# Designing a minibinder for endoribonuclease EndoA

The target is endoribonuclease EndoA from Achromobacter.

Target sequence: MSSAVFPQPRRGEIYWADLNPVIGSEQGNRRPVLIVGPDALNHIAANNTVITLPITSKGKEDRLTLWVQADGAKGYAVLNQVRTLDKRRLQSLAGSVDPAQLTEILTRLRQIFS

Starting binder sequence: GEKIFLEALLFLQAGAIVLKEYPEELSDSDKRELIRFMKDLVKLLKKKAKKKKGKKAKEIEKLFKLAESFEDLDEEFLEKLLEIIENIFQ

Folding the sequences together gives this model.
């Protein structure tokens, strides 16, 4: 293998991501994240930035969290912890939330933003 | 509060860079979606703004005034937006 190919994320996908301070460190801070940024940001090769929500197994559904599920990951998306990540931090695709769930997530984010 | 305010600025910056530097890579629907997202970010920034002191407060006020004309997202608007955001982060 001559070089790694970065994933090309789509809005609504859940990825396992390396959240260690240094990309590729062995500290084990690997967590699922949900891609919520517009695909206009996700698909530009010169743009390394994706917008994500962390997913946690610890919590309950409330105003700031929403249960999400895909084939390879599930948990509470933490709406007020939306953050940018470098695409290189995305490791493996865990699946996609269905379209109705994505619509609800984006609606809730708009409510927090407005 | 403070964390989401700073992240919203980063999201706004990323959107502005893409619209300014890579417009040919965006479909019309992608542009509309991105612009709507950026408008929502500015509303959040207005709603969650805390009193800021000195230079940051002046730059944040410029951001809110610029947002009043957000429907005219031309290159000059995007340049002003990016300059304001950069000054906030300094």
């Amino acid at each position: 293998m001559s070089s790694a190919v970065f994933p090309q994320p789509r809005r609504g996908e859940i990825y396992w991501a390396d959240l260690n301070p240094v990309i590729g460190s062995e500290q084990g801070n690997r967590r699922p994240v949900l891609i919520v940024g517009p695909d206009a940001l996700n698909h530009i090769a010169a743009n390394n930035t994706v917008i994500t929500l962390p997913i946690t197994s610890k919590g309950k559904e409330d105003r700031l969290t929403l249960w999400v599920q895909a084939d390879g990951a599930k948990g509470y998306a933490v709406l007020n912890q939306v953050r940018t990540l470098d695409k290189r931090r995305l490791q493996s695709l865990a699946g996609s939330v269905d379209p109705a769930q994505l619509t609800e997530i984006l609606t809730r984010l708009r409510q927090i933003f407005s | 509060g403070e964390k989401i305010f700073l992240e919203a600025l980063l999201f706004l910056q990323a959107g502005a860079i893409v619209l300014k530097e890579y417009p040919e890579e965006l479909s019309d629907s992608d542009k509309r979606e991105l612009i709507r997202f950026m408008k929502d970010l500015v509303k959040l920034l207005k709603k969650k703004a805390k009193k800021k002191k000195g230079k940051k407060a002046k730059e944040i006020e410029k951001l809110f005034k610029l947002a009043e004309s957000f429907e005219d997202l031309d290159e000059e608007f995007l340049e002003k937006l990016l300059e304001i955001i950069e000054n906030i982060f300094q």

All structures and binding outcomes here are predictions from modelled complexes, not measurements.

## 1. Asp40Glu

Would the binder hold the target more firmly with Asp40Glu? No, the prediction is less firmly. In the parent, the best design so far, Asp40 of the second helix packs against target Arg110 and forms a salt bridge with it. Glutamate keeps the charge, yet the design has no reliable placement, so side-chain length probably matters too. The parent stays.

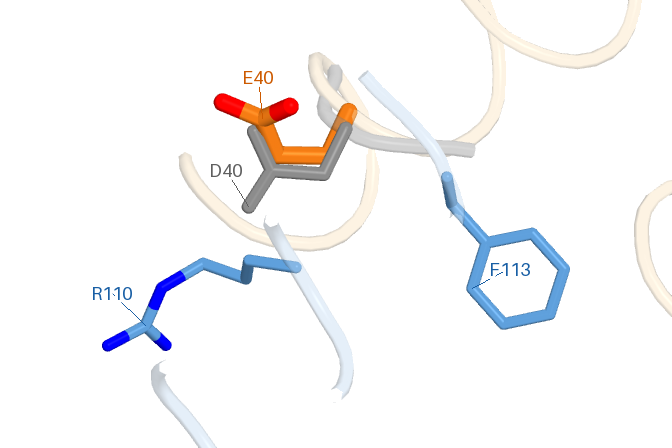
Asp40Glu near target Arg110 and Phe113, with the old side chain gray, the new one orange and target residues blue. Only one of the repeated predictions is pictured each time, with dashes for its possible hydrogen bonds; the discussion ignores those that don't recur across predictions.

## 2. Asp30Gln

Is predicted binding preserved, improved or reduced following Asp30Gln? Reduced. Binder Asp30, in the second helix, only grazes target Ala40, and the longer, uncharged glutamine leaves the complex uncertain. So faint a contact does not explain the loss. The change is dropped.

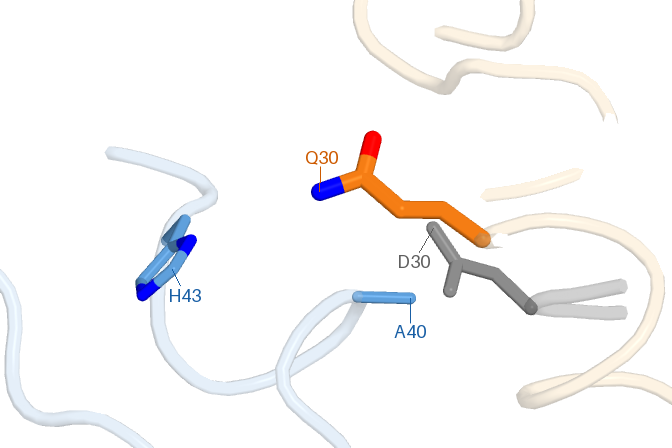
Asp30Gln beside target Ala40 and His43.

## 3. Arg36Phe and Leu44Val

Are Arg36Phe and Leu44Val together beneficial, detrimental or neutral? Neutral, in the prediction. Both lie in the binder's second helix. Arg36 packs against target Arg110 despite their like charges, whereas phenylalanine makes no lasting contact. Valine still packs on target Phe113, as leucine does. Lost packing may offset relieved repulsion, but the two changes cannot be separated. Neither is kept.

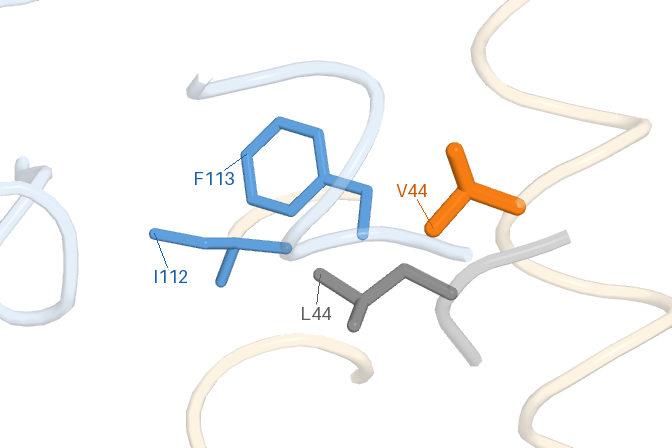
Leu44Val beside target Ile112 and Phe113.

## 4. Phe37Leu

Does the Phe37Leu design hold on more tightly? Seemingly not; its predicted grip loosens. Binder Phe37, in the second helix, lies against target Pro38 and Ile51. With leucine, no dependable binding arrangement emerges, suggesting that this nonpolar patch needs the ring's reach and broad face. Phe37 remains.

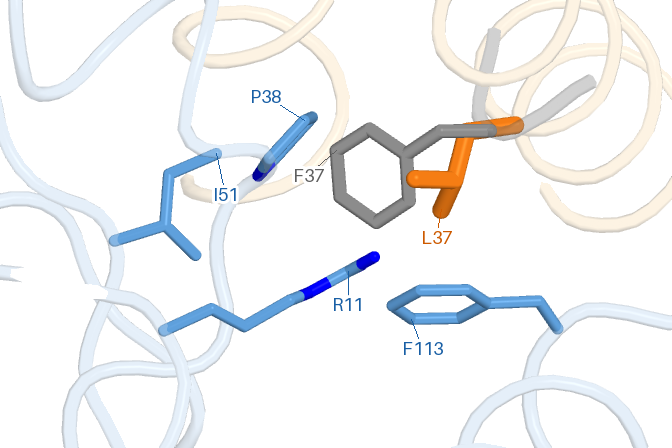
Phe37Leu, laid onto the parent's pose, with target Arg11, Pro38, Ile51 and Phe113.

## 5. Leu41Ile

How does Leu41Ile affect binding? Favourably: predicted binding improves. The binder's Leu41, in the second helix, has no consistent contact with the target. Isoleucine brushes target Phe113, and binder Phe37 gains packing against the target's own Leu41. Branching closer to the backbone may subtly adjust how the helix sits. This design becomes the parent.

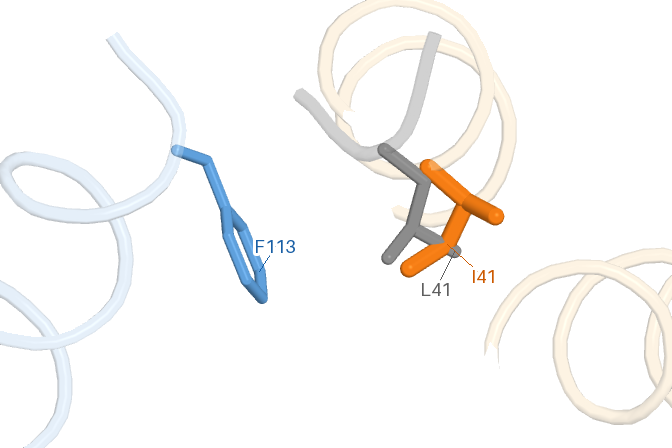
Leu41Ile near target Phe113.

## 6. Ile4Phe

Would Ile4Phe give a firmer hold? No, the modelled hold is far weaker. Binder Ile4, near the start of the first helix, makes only glancing contact with target Val82. With phenylalanine, the binder's position becomes uncertain, perhaps because a rigid ring is too bulky for the space. The change is discarded.

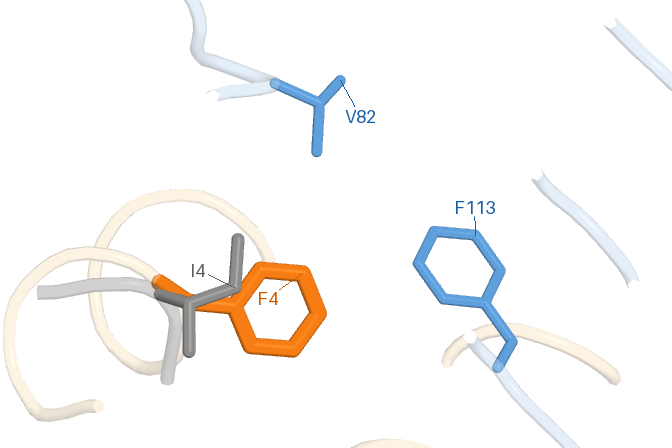
Ile4Phe, superimposed on the parent's pose, near target Val82 and Phe113.

## 7. Glu25Arg

Does Glu25Arg preserve, improve or reduce binding? It greatly reduces predicted binding. Glu25, in the loop between the binder's first two helices, packs on target Ile44. Arginine reverses the charge and adds length, and no convincing complex results. The target's several arginines might disfavour extra positive charge, though the Ile44 contact cannot establish that. Glu25 stays.

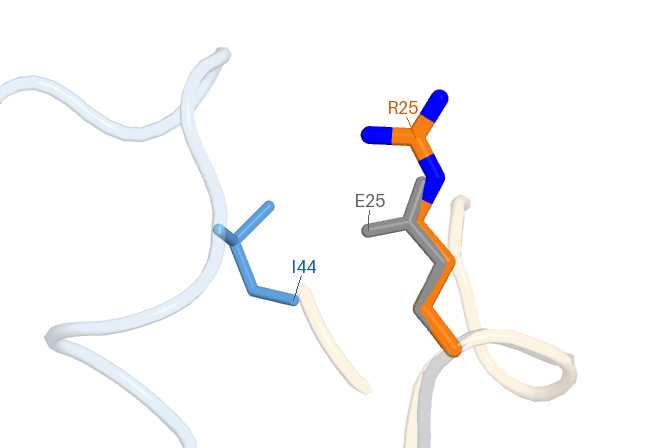
Glu25Arg, placed on the parent's pose, beside target Ile44.

## 8. Leu44Ala

Which describes Leu44Ala: beneficial, detrimental or neutral? Strongly detrimental, by prediction. Binder Leu44 packs on target Phe113, while the alanine design finds no clear placement. Valine maintains that contact in design 3, alongside another change, so a lone methyl group probably falls short of the nonpolar bulk needed. Leucine is retained.

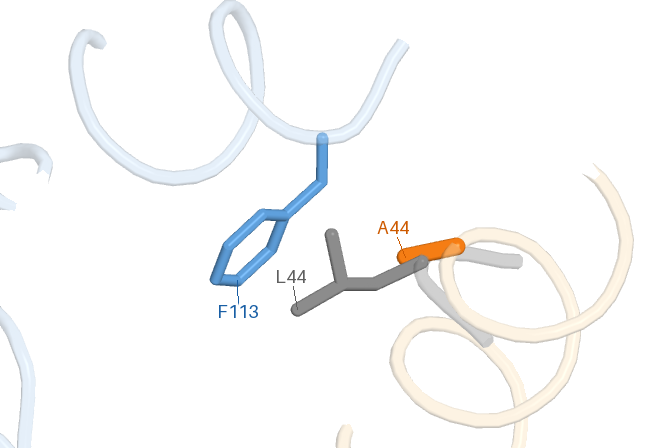
Leu44Ala, laid onto the parent's pose, facing target Phe113.

## 9. Val18Leu and Leu34Glu

Does the design with Val18Leu and Leu34Glu grip more tightly? Seemingly not; its computed grip is much looser. Binder Val18, in the first helix, packs on target Leu41, Ile44 and Asn47, while binder Leu34, in the second, meets target Ala40 and Leu41. The new design has no trustworthy pose. Leucine could crowd the site, or glutamate could bury a charge against nonpolar residues; either might suffice. Both are dropped.

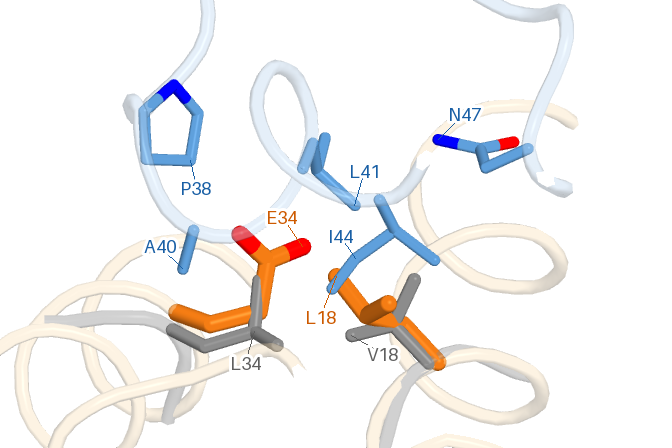
Val18Leu and Leu34Glu, overlaid on the parent's pose, with target Pro38, Ala40, Leu41, Ile44 and Asn47.

## 10. Glu7Gln

What is the effect of Glu7Gln? Favourable: binding is predicted to improve. Binder Glu7, in the first helix, packs on target Arg83 and hydrogen-bonds to both the backbone and side chain of target Thr84. Glutamine keeps the packing and the backbone bond only. Binder Glu25 also loses contact with target Ile44, as do binder Leu34 and Phe37 with target Leu41.

These losses do not explain the gain. One possibility is that a neutral amide is easier to bury against the backbone than a charged carboxylate. Gln7 is carried forward.

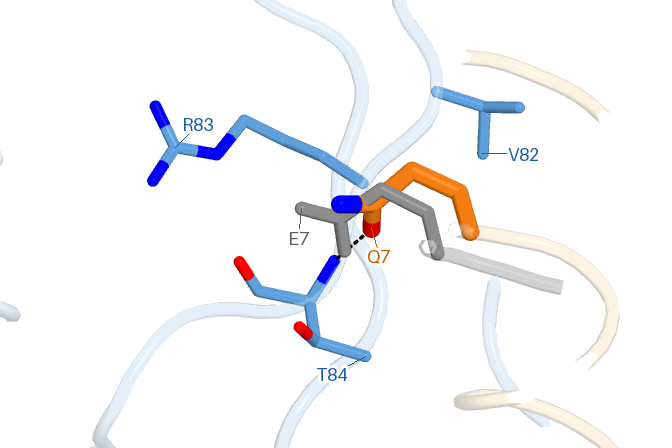
Glu7Gln beside target Val82, Arg83 and Thr84.

## 11. Glu33Lys and Leu44Phe

With Glu33Lys and Leu44Phe, would the binder hold on more firmly? No, far less firmly in the model. Binder Glu33, in the second helix, forms a salt bridge with target Arg11, packs on Pro38 and hydrogen-bonds to the backbone of Asp39 and Ala40. Binder Leu44 rests on target Phe113. With both changed, the binding geometry is unresolved. Lysine cannot accept those hydrogen bonds and would be expected to repel Arg11, but crowding by phenylalanine could also contribute. The parent stands.

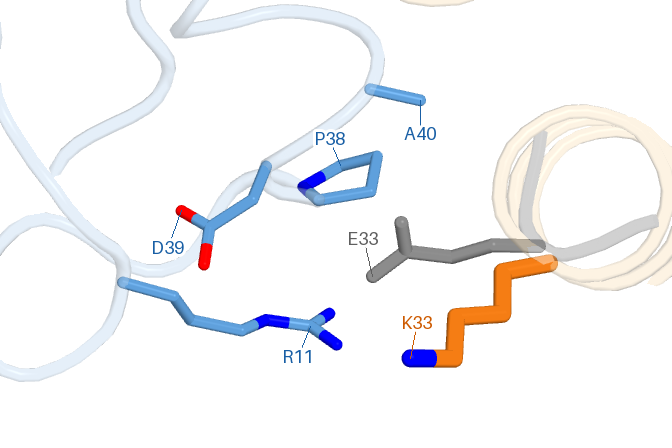
Glu33Lys, laid onto the parent's pose, with target Arg11, Pro38, Asp39 and Ala40.

## 12. Ile4Leu

Is binding preserved, improved or reduced by Ile4Leu? Improved, according to the prediction. Binder Ile4 only skims target Asn80 and Val82, whereas leucine packs on target Asn80, Ile112 and Phe113. Elsewhere, binder Ala8 gains packing on target Phe113, Leu26 meets target Ile44, and Asp30 hydrogen-bonds to target His43. Binder Lys47 loses its packing and backbone hydrogen bond with target Ser114.

Leucine branches farther out than isoleucine, which plausibly lets it reach this surface without the bulk of the phenylalanine in design 6. This is the new parent.

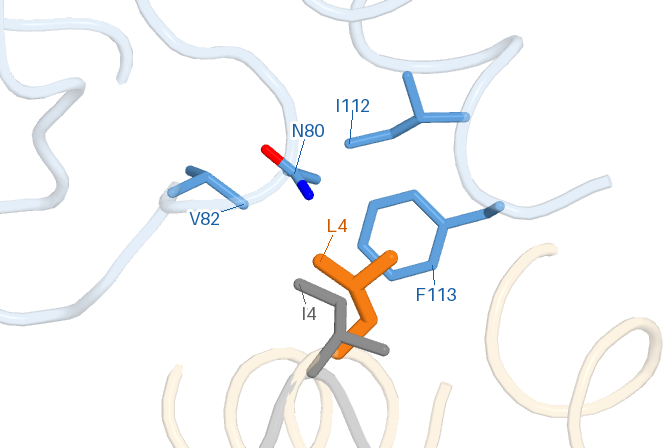
Ile4Leu among target Asn80, Val82, Ile112 and Phe113.

## 13. Leu10Met

Is Leu10Met beneficial, detrimental or neutral? It is predicted to be neutral. Binder Leu10, in the first helix, just reaches target Thr84. The longer, flexible methionine packs against it, and binder Leu44 gains contact with target Arg110. The added packing apparently counts for little, and Leu10 stays.

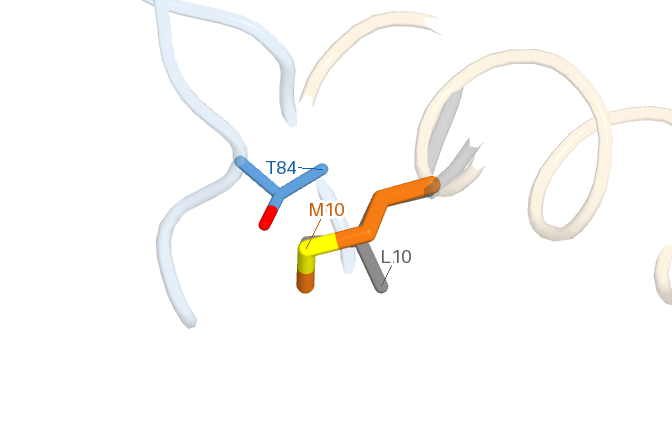
Leu10Met next to target Thr84.

## 14. Lys48Ala

Does Lys48Ala tighten the hold? Seemingly not; the modelled grip stays similar. Binder Lys48, in the second helix, packs on target Phe113, which alanine scarcely reaches. Binder Leu44 meanwhile picks up packing on target Arg110. The lysine contact looks dispensable, but with no gain the parent is kept.

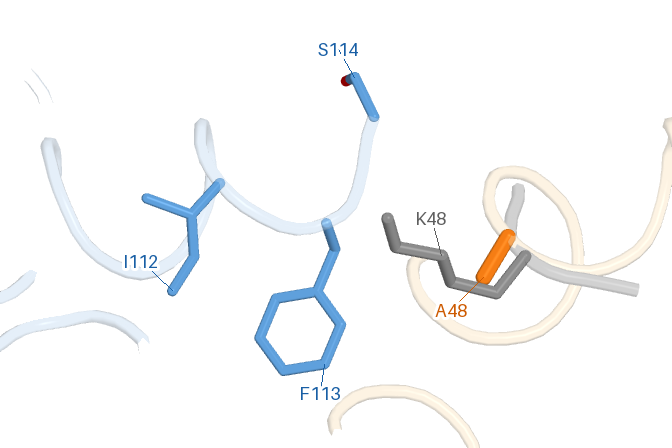
Lys48Ala near target Ile112, Phe113 and Ser114.

## 15. Ala8Phe

How does binding respond to Ala8Phe? Neutrally: predicted binding is essentially unaltered. Both side chains pack on target Phe113 from the binder's first helix. With the ring, binder Val18 gains contact with target Ile44, and Lys47 with target Ser114. However, binder Leu4 loses target Asn80 and Ile112, and Lys48 loses target Phe113. The extra bulk seems merely to trade contacts, so Ala8 remains.

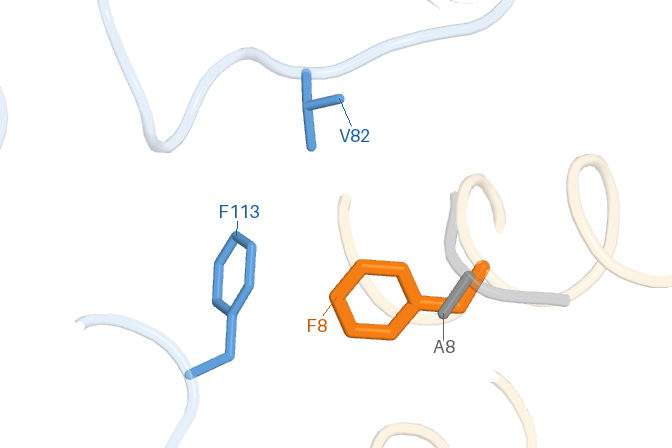
Ala8Phe beside target Val82 and Phe113.

## 16. Phe11Leu

Would the binder hold more firmly with Phe11Leu? No, it is predicted to hold much less firmly. Binder Phe11, in the first helix, nestles against target Ile51, Val82, Arg83 and Thr84. With leucine, the model cannot place the binder with confidence. The ring probably anchors the helix by covering strand surface that leucine cannot span. Phe11 is retained.

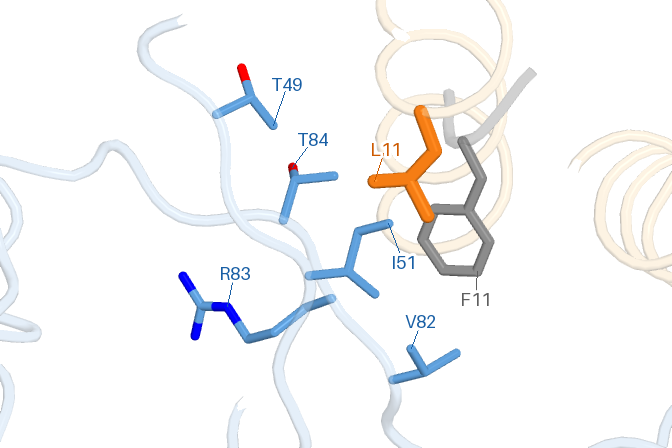
Phe11Leu, superimposed on the parent's pose, with target Thr49, Ile51, Val82, Arg83 and Thr84.

## 17. Lys3Tyr and Gly15Ala

Do Lys3Tyr and Gly15Ala preserve, improve or reduce binding? Together they improve predicted binding. Both are in the binder's first helix. Lys3 has no stable target contact, while tyrosine packs on target Gln81 and hydrogen-bonds to the backbone of Gln81 and Val82. Ala15, like glycine, only brushes target Leu41, and binder Ala14 loses its packing on that residue.

Tyrosine offers a ring and a hydroxyl to the target loop, and alanine generally stabilises helices better than glycine. Either could account for the gain, and both are carried forward.

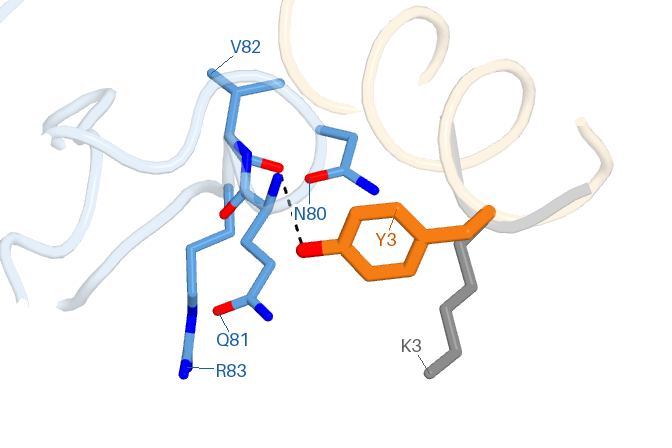
Lys3Tyr beside target Asn80, Gln81, Val82 and Arg83.

## 18. Lys48Ala

On this parent, is Lys48Ala beneficial, detrimental or neutral? Neutral, as computed. Alanine again reduces packing on target Phe113 to a light touch, and this time binder Ala8 also loses contact with that ring. Binder Leu4 and Leu44 may cover it well enough. The parent is unchanged.

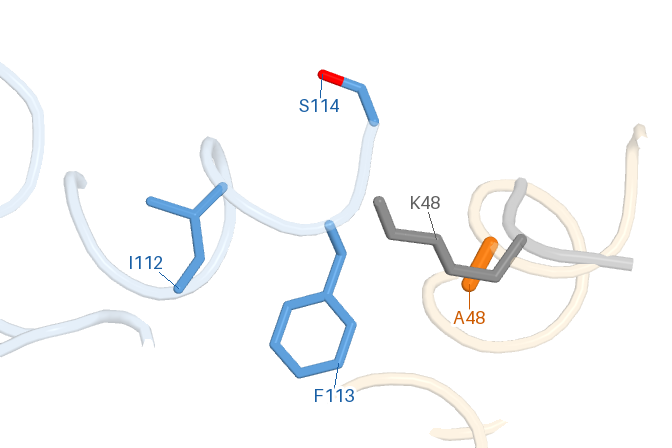
Lys48Ala with target Ile112, Phe113 and Ser114.

## 19. Phe37Gly and Lys47Asn

Does the design with Phe37Gly and Lys47Asn hold on more tightly? Seemingly not; its predicted grip loosens sharply. In the binder's second helix, Phe37 packs on target Pro38 and Ile51, while Lys47 only grazes target Phe113 and Ser114. No credible pose survives the pair. Glycine removes the ring and may destabilise the helix, consistent with the loss in design 4, though asparagine's share is unknown. Neither change is kept.

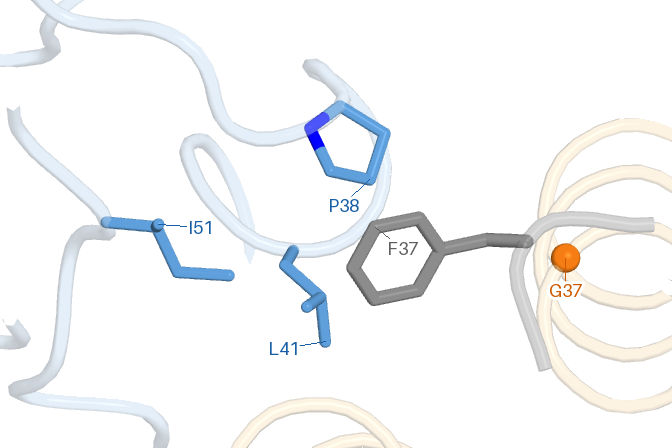
Phe37Gly near target Pro38, Leu41 and Ile51.

## What the predictions favor

The best overall is design 17, which carries Lys3Tyr, Ile4Leu, Glu7Gln, Gly15Ala and Leu41Ile. Its complex is modelled with confidence, and its predicted binding is far better than the starting binder's.

Final binder sequence: GEYLFLQALLFLQAAAIVLKEYPEELSDSDKRELIRFMKDIVKLLKKKAKKKKGKKAKEIEKLFKLAESFEDLDEEFLEKLLEIIENIFQ

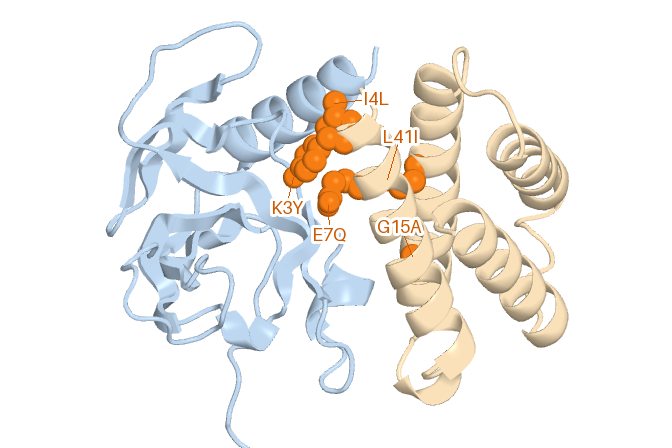
The final complex, with the target pale blue, the binder pale orange and side chains that differ from the start shown as orange spheres.

The predictions favor aromatic rings at binder positions 11 and 37, on either side of target Ile51. Around target Phe113, they favor medium-sized aliphatic side chains: leucine at binder positions 4 and 44, and isoleucine at 41. Binder Val18 and Leu34 cover target Leu41 and appear worth keeping, although they are tested only together.

Polar groups are favored where they meet the target's backbone: binder Gln7 at Thr84, Glu33 at Asp39 and Ala40, and Tyr3 at Gln81 and Val82. Support for Glu33 and Tyr3 comes only from paired changes. Aspartate is preferred to the alternatives tried at binder positions 30 and 40, while positions 8, 10 and 48 tolerate the changes tried without benefit.

The predictions argue against shrinking Phe11 or Phe37, cutting Leu44 to alanine, placing phenylalanine at position 4, and reversing the charge at 25 or, less certainly, 33. Side chains that fit their patch of the target fare best, and added bulk or contact alone does not ensure better predicted binding.